Scientist: The target is the large ribosomal subunit protein mL53 from Harpellales, possibly just one domain of it. Its sequence is: MLKQVKKVIVELTPFKKSSVSSRVFLNRLMTKHNLAVNPNCNIKINTDHPHNLPPTLLIEFKNGQLMNLNPTKHSGDELYTSVYKIGTIISKN

The starting design is a 78-residue minibinder: QNEDLIKFYRLLQMVDDIDKNEEHARKFVKYLNEFERKLKKESSINEEFLKLIKSLKKQAKEYFKENNMDDLAKELDQ

Computed backbone of the complex, before any changes:
Amino acid sequence: MLKQVKKVIVELTPFKKSSVSSRVFLNRLMTKHNLAVNPNCNIKINTDHPHNLPPTLLIEFKNGQLMNLNPTKHSGDELYTSVYKIGTIISKN
Amino acid sequence: QNEDLIKFYRLLQMVDDIDKNEEHARKFVKYLNEFERKLKKESSINEEFLKLIKSLKKQAKEYFKENNMDDLAKELDQ
Repeated sequence: MLKQVKKVIVELTPFKKSSVSSRVFLNRLMTKHNLAVNPNCNIKINTDHPHNLPPTLLIEFKNGQLMNLNPTKHSGDELYTSVYKIGTIISKN
Repeated sequence: QNEDLIKFYRLLQMVDDIDKNEEHARKFVKYLNEFERKLKKESSINEEFLKLIKSLKKQAKEYFKENNMDDLAKELDQ
């Protein structure tokens, strides 16, 4: 459940293949529905990330939990599913 | 509610399409230049997104030159 997400920081290099999963993640995250349900979510996208560094994805939840995900090892759908699952667990507590 | 963030996100999603054909690559260049122009016209200039756009233009020019699309690289030079 993405309502529990407080902040998202994405660092990627747009024209490298390593950015594909991060861009897919953003496509799943930034739907009209998700933005309407969680309008105060702070989303930062940094594309001037040095090309010799791997992409990063950091999620902060409203309960203070942090997820540091590796976009080079997972598909964008897998990244989104992982965030959704944690958000659901937080909502049940 | 961050209109500039949403426009920037949409521009980034167009990167997937520039390999499909020349039409998509031209569309990306037009949208990038248009977004930069609109940012410069705002009464409160958003320096964060202008810096990101300048960086994206540099990266796009390098990509176009590496892929024999020098005309598109020149269009980004303005």

Where does it sit?

Colleague: Binder helix 1 lies against the target's helical residues R23, L26, N27 and L35, loop residue M30, and strand residues I43 and I45. All three binder helices gather around the target loop carrying P14 and F15, and helix 3 also reaches target T47 and D48. Every structure and outcome here is a computed prediction, with nothing measured experimentally. Each candidate is compared with the parent sequence, meaning the best design so far.

Scientist: What does F8S+V15K+D16W+A60F do?

Colleague: Binder F8 rests on target I45 and T47, V15 on target P14 and F15, and A60 on F15, while binder D16 forms a salt bridge with target R23. The candidate ranks far worse. It cannot be placed reliably, so contacts offer no explanation, though putting polar side chains into two hydrophobic spots may contribute.

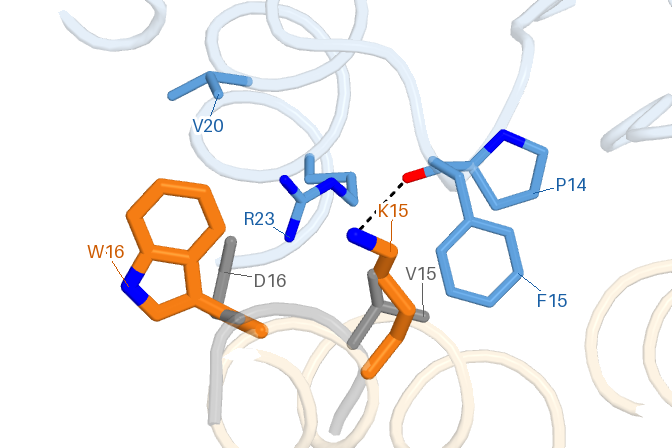
Binder V15K and D16W beside target P14, F15 and R23, with old side chains gray, new ones orange and target residues blue. Each close-up shows one of several predicted models, with close polar atoms joined by dashes; the description keeps to bonds found in a majority of the models.

Scientist: How about F8L+F28L+E48R+Y63L?

Colleague: Binder F8 covers target I45 and T47, F28 and Y63 lie against target F15, and E48 grazes target K44. These substitutions are predicted to weaken binding greatly. Binder L28 and L63 still meet target F15, and R48 stays peripheral, but L8 and L12 both lose target T47. Three leucines probably fill less of the interface than the aromatic rings they replace.

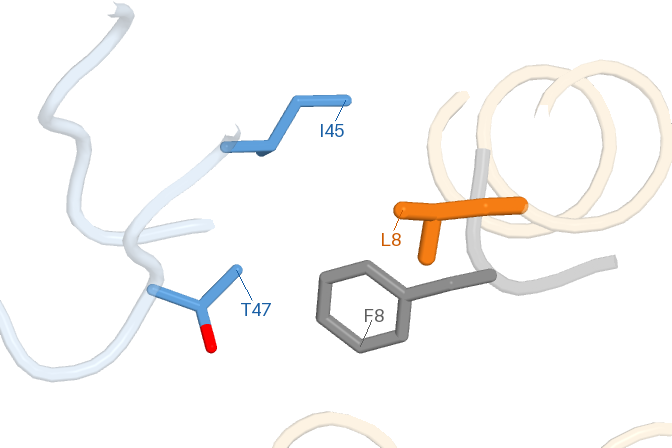
Binder F8L beside target I45 and T47.

Scientist: And N2M+E22D?

Colleague: Neither original residue has a stable contact with the target. The pair ranks far worse. Binder M2 reaches target L35 and D22 makes no lasting contact, while L5 loses target I43 and I45, and F8 loses target T47. Helix 1 may shift away from the target's strand, though neither substitution can be singled out.

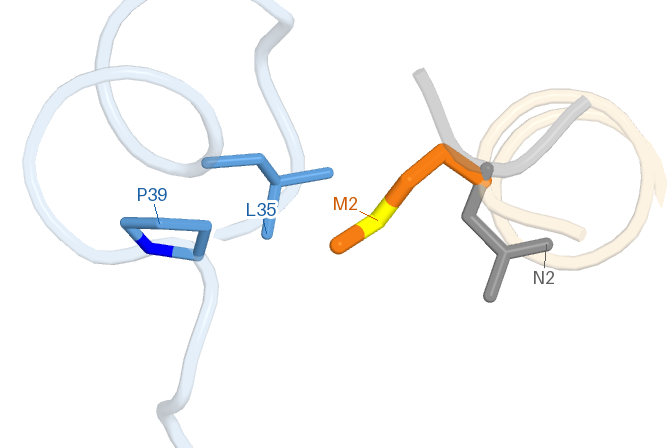
Binder N2M near target L35 and P39, with the old binder laid onto the new pose.

Scientist: What happens with I6R+V15I?

Colleague: Binder I6 leans on target L35, and V15 on target P14 and F15. Predicted binding weakens sharply. Both new residues keep those partners, but binder L5 loses target I45 and L12 loses target T47. A charged arginine may sit poorly against leucine, although the contacts don't settle the cause.

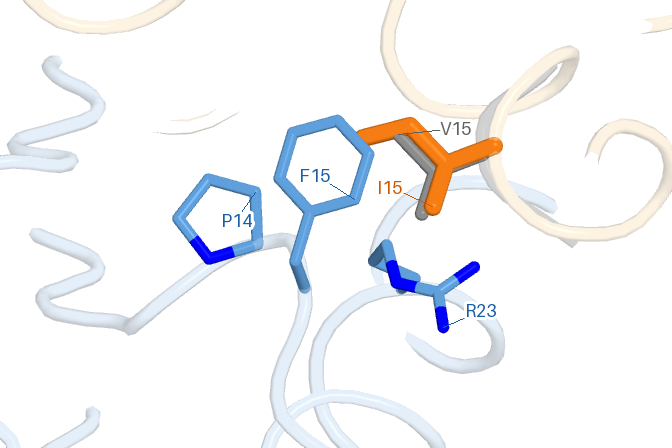
Binder V15I beside target P14, F15 and R23.

Scientist: What about N2M+Y9V+D16S+F49L?

Colleague: Binder Y9 lies across target L26, N27 and M30, hydrogen bonding to N27, and D16 pairs with target R23. Binder N2 and F49 have no regular target partner. This candidate ranks better and becomes the parent sequence, with all four substitutions.

Binder V9 covers the same three residues, S16 hydrogen bonds to target R23, M2 meets target L35, and L49 stays out of contact. Binder R10 now hydrogen bonds to the side chain and backbone of target N27, and I6 gains target M30, although a few other contacts lapse. Removing the bulky tyrosine may let helix 1 settle closer, but the credit belongs to the group.

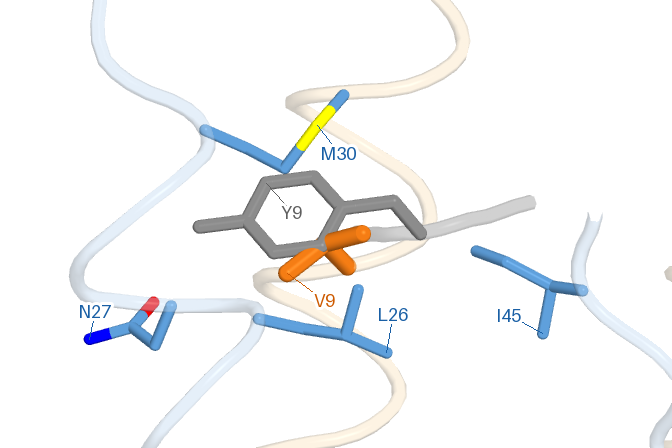
Binder Y9V beside target L26, N27 and M30.

Scientist: From that parent sequence, what does E3A+L5H+I6L+Y63F give?

Colleague: Binder E3 brushes target L35, L5 sits on target M30 and I43, I6 on M30, and Y63 on target F15. The combination is predicted to weaken binding. Binder L6 and F63 keep their partners, but H5 only skims target M30, A3 has no stable contact, and R10 loses its bond to the target N27 backbone. Histidine may be too polar for this hydrophobic patch.

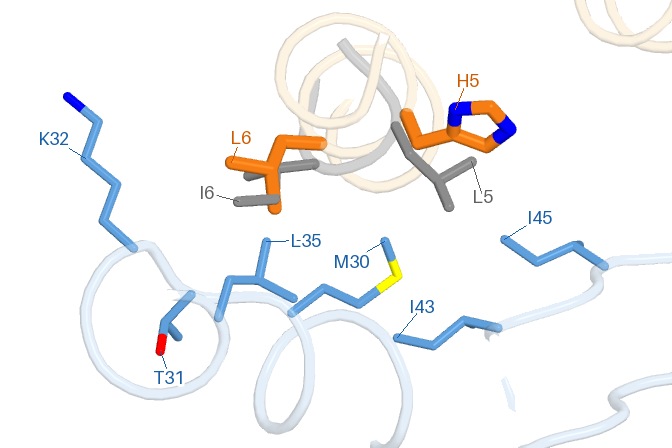
Binder I6L and L5H near target M30, L35 and I43.

Scientist: And L12V+I18F+S55N+Q59R?

Colleague: Binder L12 touches target P14 and R23, and I18 touches target F15. Binder S55 hydrogen bonds to target T47 and D48, while Q59 bonds to the T47 backbone and rests on P14 and F15. The result ranks far worse. Binder V12 loses target P14, N55 loses the serine's bonds, and R59 bonds to the backbone of target H49 instead; F18 keeps target F15. Reduced packing and disrupted polar pairing could both contribute.

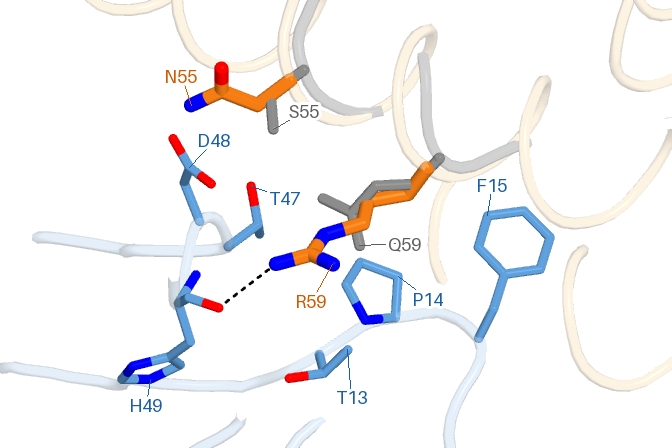
Binder Q59R and S55N near target F15, T47, D48 and H49.

Scientist: How does L5M+L12I+S16Q+I18W fare?

Colleague: Binder L5 contacts target M30 and I43, L12 target P14 and R23, and I18 target F15, while S16 bonds to R23. It ranks worse than the parent sequence. Binder M5 moves to target I45, I12 loses P14, Q16 lacks the hydrogen bond, and W18 stays on F15. Both valine and isoleucine at binder position 12 miss the proline, suggesting that leucine's shape reaches it better.

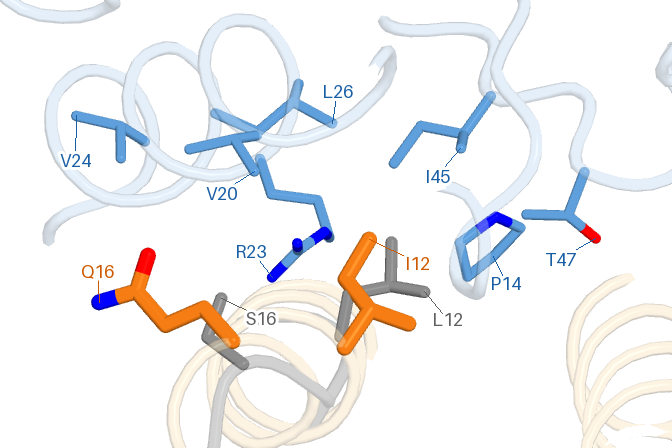
Binder L12I and S16Q near target P14, V20, R23 and V24.

Scientist: What of V15A+Y63F?

Colleague: Both original residues lie against target F15, and binder V15 also meets target R23. Binding is predicted to weaken greatly. The F15 contacts survive, but binder A15 misses R23, and S16 loses its hydrogen bond there. Alanine may be too short to support the arginine, though the missing tyrosine hydroxyl could also matter.

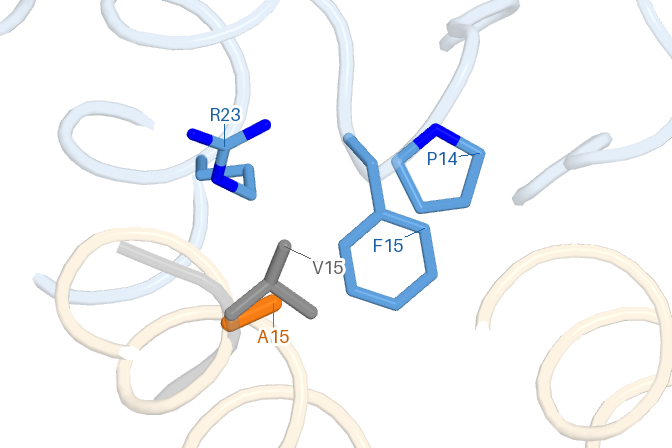
Binder V15A beside target P14, F15 and R23.

Scientist: And V15I+K58R?

Colleague: Binder V15 touches target F15 and R23, while K58 has no consistent target partner. The pair is predicted to strengthen binding, and both substitutions enter the parent sequence. Binder I15 spans target P14, F15 and R23, R58 forms a salt bridge with target D48, and Q59 gains a hydrogen bond to D48 while leaving P14.

Fuller hydrophobic packing and a matched charge are both plausible reasons. V15I also appears in the much poorer candidate with I6R, so it doesn't guarantee a gain.

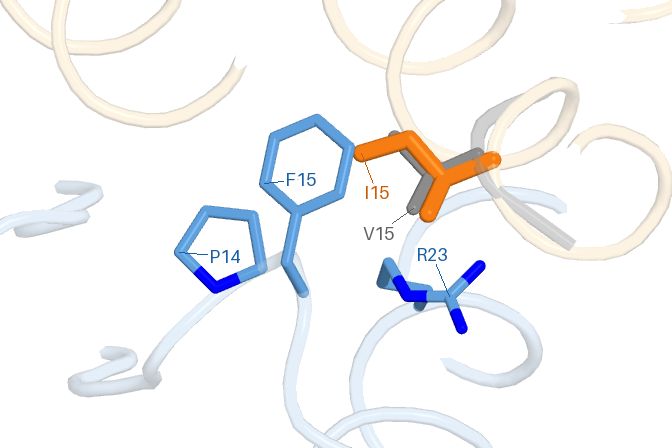
Binder V15I with target P14, F15 and R23.

Scientist: What does Q13A+Y31R do from there?

Colleague: Binder Q13 rests on target N27, and Y31 has no lasting target contact. The ranking is about the same, so the parent sequence stays. Binder A13 still touches N27, and R31 finds no partner. The glutamine's amide seems to add little here.

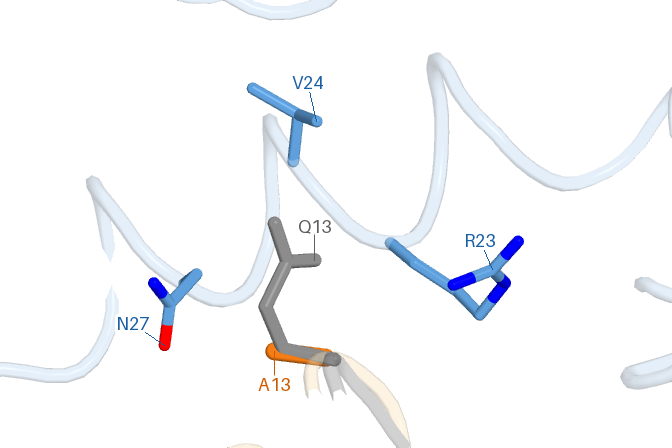
Binder Q13A near target R23, V24 and N27.

Scientist: How about R10V+L12D?

Colleague: Binder R10 hydrogen bonds to target N27 and the M30 backbone. Binder L12 lies against target P14 and R23, bonding to R23 through its own backbone. This candidate ranks far worse, with no dependable placement on the target. Valine cannot make arginine's side-chain bonds, and burying aspartate is probably costly, but there are no contacts to confirm either idea.

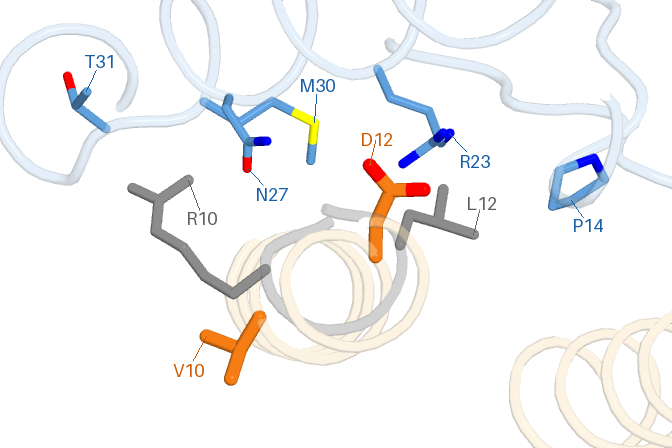
Binder L12D and R10V near target P14, R23, N27 and M30.

Scientist: And I6R+N46Y?

Colleague: Binder I6 now sits on target M30 and T31, while loop residue N46 has no stable target contact. Predicted binding weakens. Binder R6 keeps those partners and adds target K32 and L35, Y46 stays unengaged, and R10 loses its hold on target N27. Repulsion between the positive R6 and K32 is a likely cost, and both candidates carrying I6R rank worse.

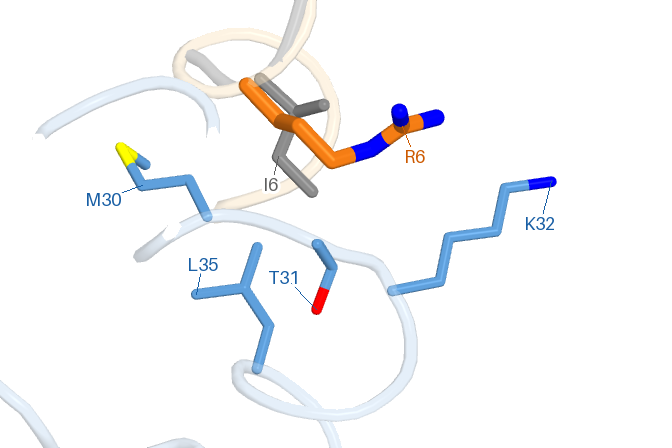
Binder I6R beside target M30, T31, K32 and L35.

Scientist: What happens with L5I+V9D?

Colleague: Binder L5 covers target M30, I43 and I45, and V9 covers target L26, N27 and M30. The pair ranks worse. Binder D9 gains hydrogen bonds to N27 but leaves L26, while I5 trades the strand residues for target L35. The new polar bonds apparently fail to repay the lost hydrophobic packing.

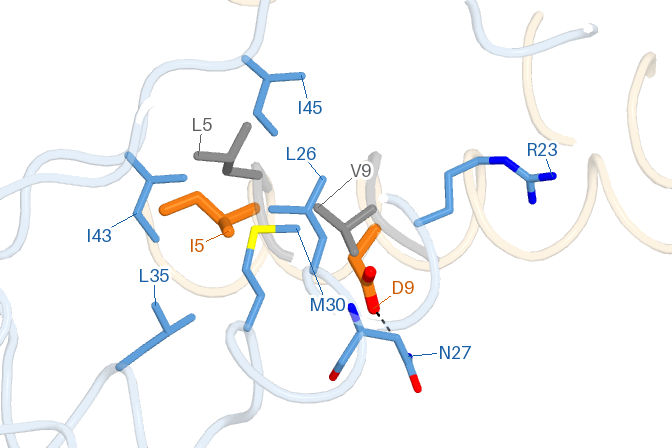
Binder V9D and L5I near target L26, N27, M30, I43 and I45.

Scientist: What about Q13A+I15L?

Colleague: Binder Q13 touches target N27, and I15 touches target P14, F15 and R23. Predicted binding is essentially unchanged, and the parent sequence is kept. Binder L15 retains all three partners, while A13 only brushes R23 and N27. Leucine seems to fill this space about as well as isoleucine.

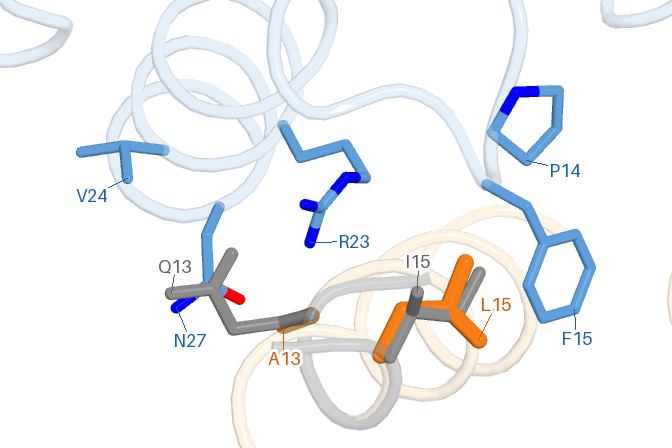
Binder I15L and Q13A near target P14, F15, R23 and N27.

Scientist: How does M2W+F8H+L56I+A60L fare?

Colleague: Binder M2 meets target L35 and I43, F8 meets target T47, L56 meets target P14 and F15, and A60 meets F15. It ranks far worse. No reliable bound arrangement emerges, so the cause is uncertain. Tryptophan and leucine might crowd spaces that suit methionine and alanine.

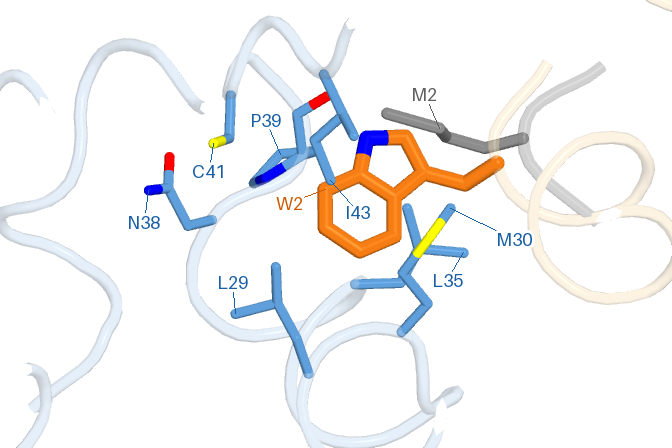
Binder M2W near target M30, L35, C41 and I43.

Scientist: And I15A+L52Y?

Colleague: Binder I15 spans target P14, F15 and R23, while L52 grazes target I45 and T47. These substitutions are predicted to weaken binding sharply. Binder Y52 settles against I45 and hydrogen bonds to its backbone, but A15 keeps only F15, and the L12 backbone loses its bond to R23. Both candidates with alanine at binder position 15 fall far, suggesting that bulk matters there, though neither isolates it.

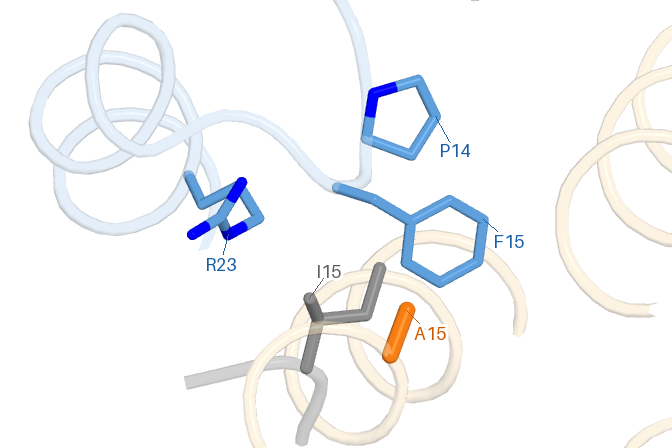
Binder I15A beside target P14, F15 and R23.

Scientist: Which design is best overall?

Colleague: The one carrying N2M+Y9V+V15I+D16S+F49L+K58R. It ranks far better than the start, and its interface is predicted with confidence. Its sequence is: QMEDLIKFVRLLQMISDIDKNEEHARKFVKYLNEFERKLKKESSINEELLKLIKSLKRQAKEYFKENNMDDLAKELDQ

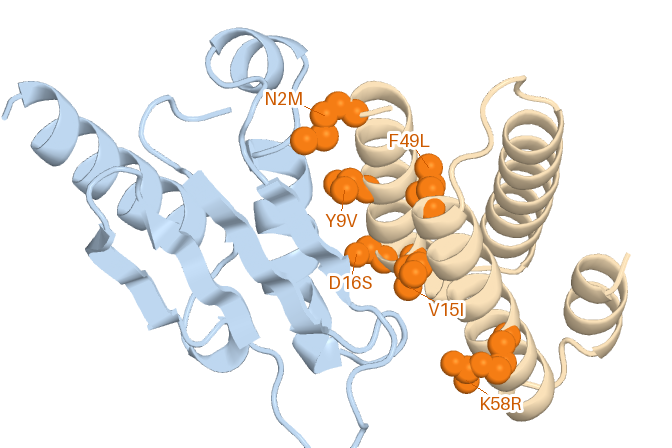
The whole final complex, with the target pale blue, the binder pale orange and side chains that differ from the start as orange spheres.

Scientist: So what does this target want from a binder?

Colleague: The predictions favor a closely fitted hydrophobic face with polar anchors beside it, although every substitution comes with others, so individual preferences are inferences. Binder M2, L5, I6 and V9 supply nonpolar side chains for the target patch formed by L26, M30, L35, I43 and I45, and binder F8 lays a ring on target T47. Around target P14 and F15, the favored binder has leucine at 12 and 56, isoleucine or leucine at 15, aromatic F28 and Y63, and a small A60.

For polar anchors, the predictions favor binder R10 bonding to target N27, S16 to target R23, and S55, R58 and Q59 engaging the target's T47 and D48 loop. Binder positions 13 and 31 appear tolerant. They disfavor polar or charged replacements on the hydrophobic face, a positive charge near target K32, alanine at binder position 15, and bulk at position 60. An added hydrogen bond is not expected to rescue binding when it comes with the loss of this central packing.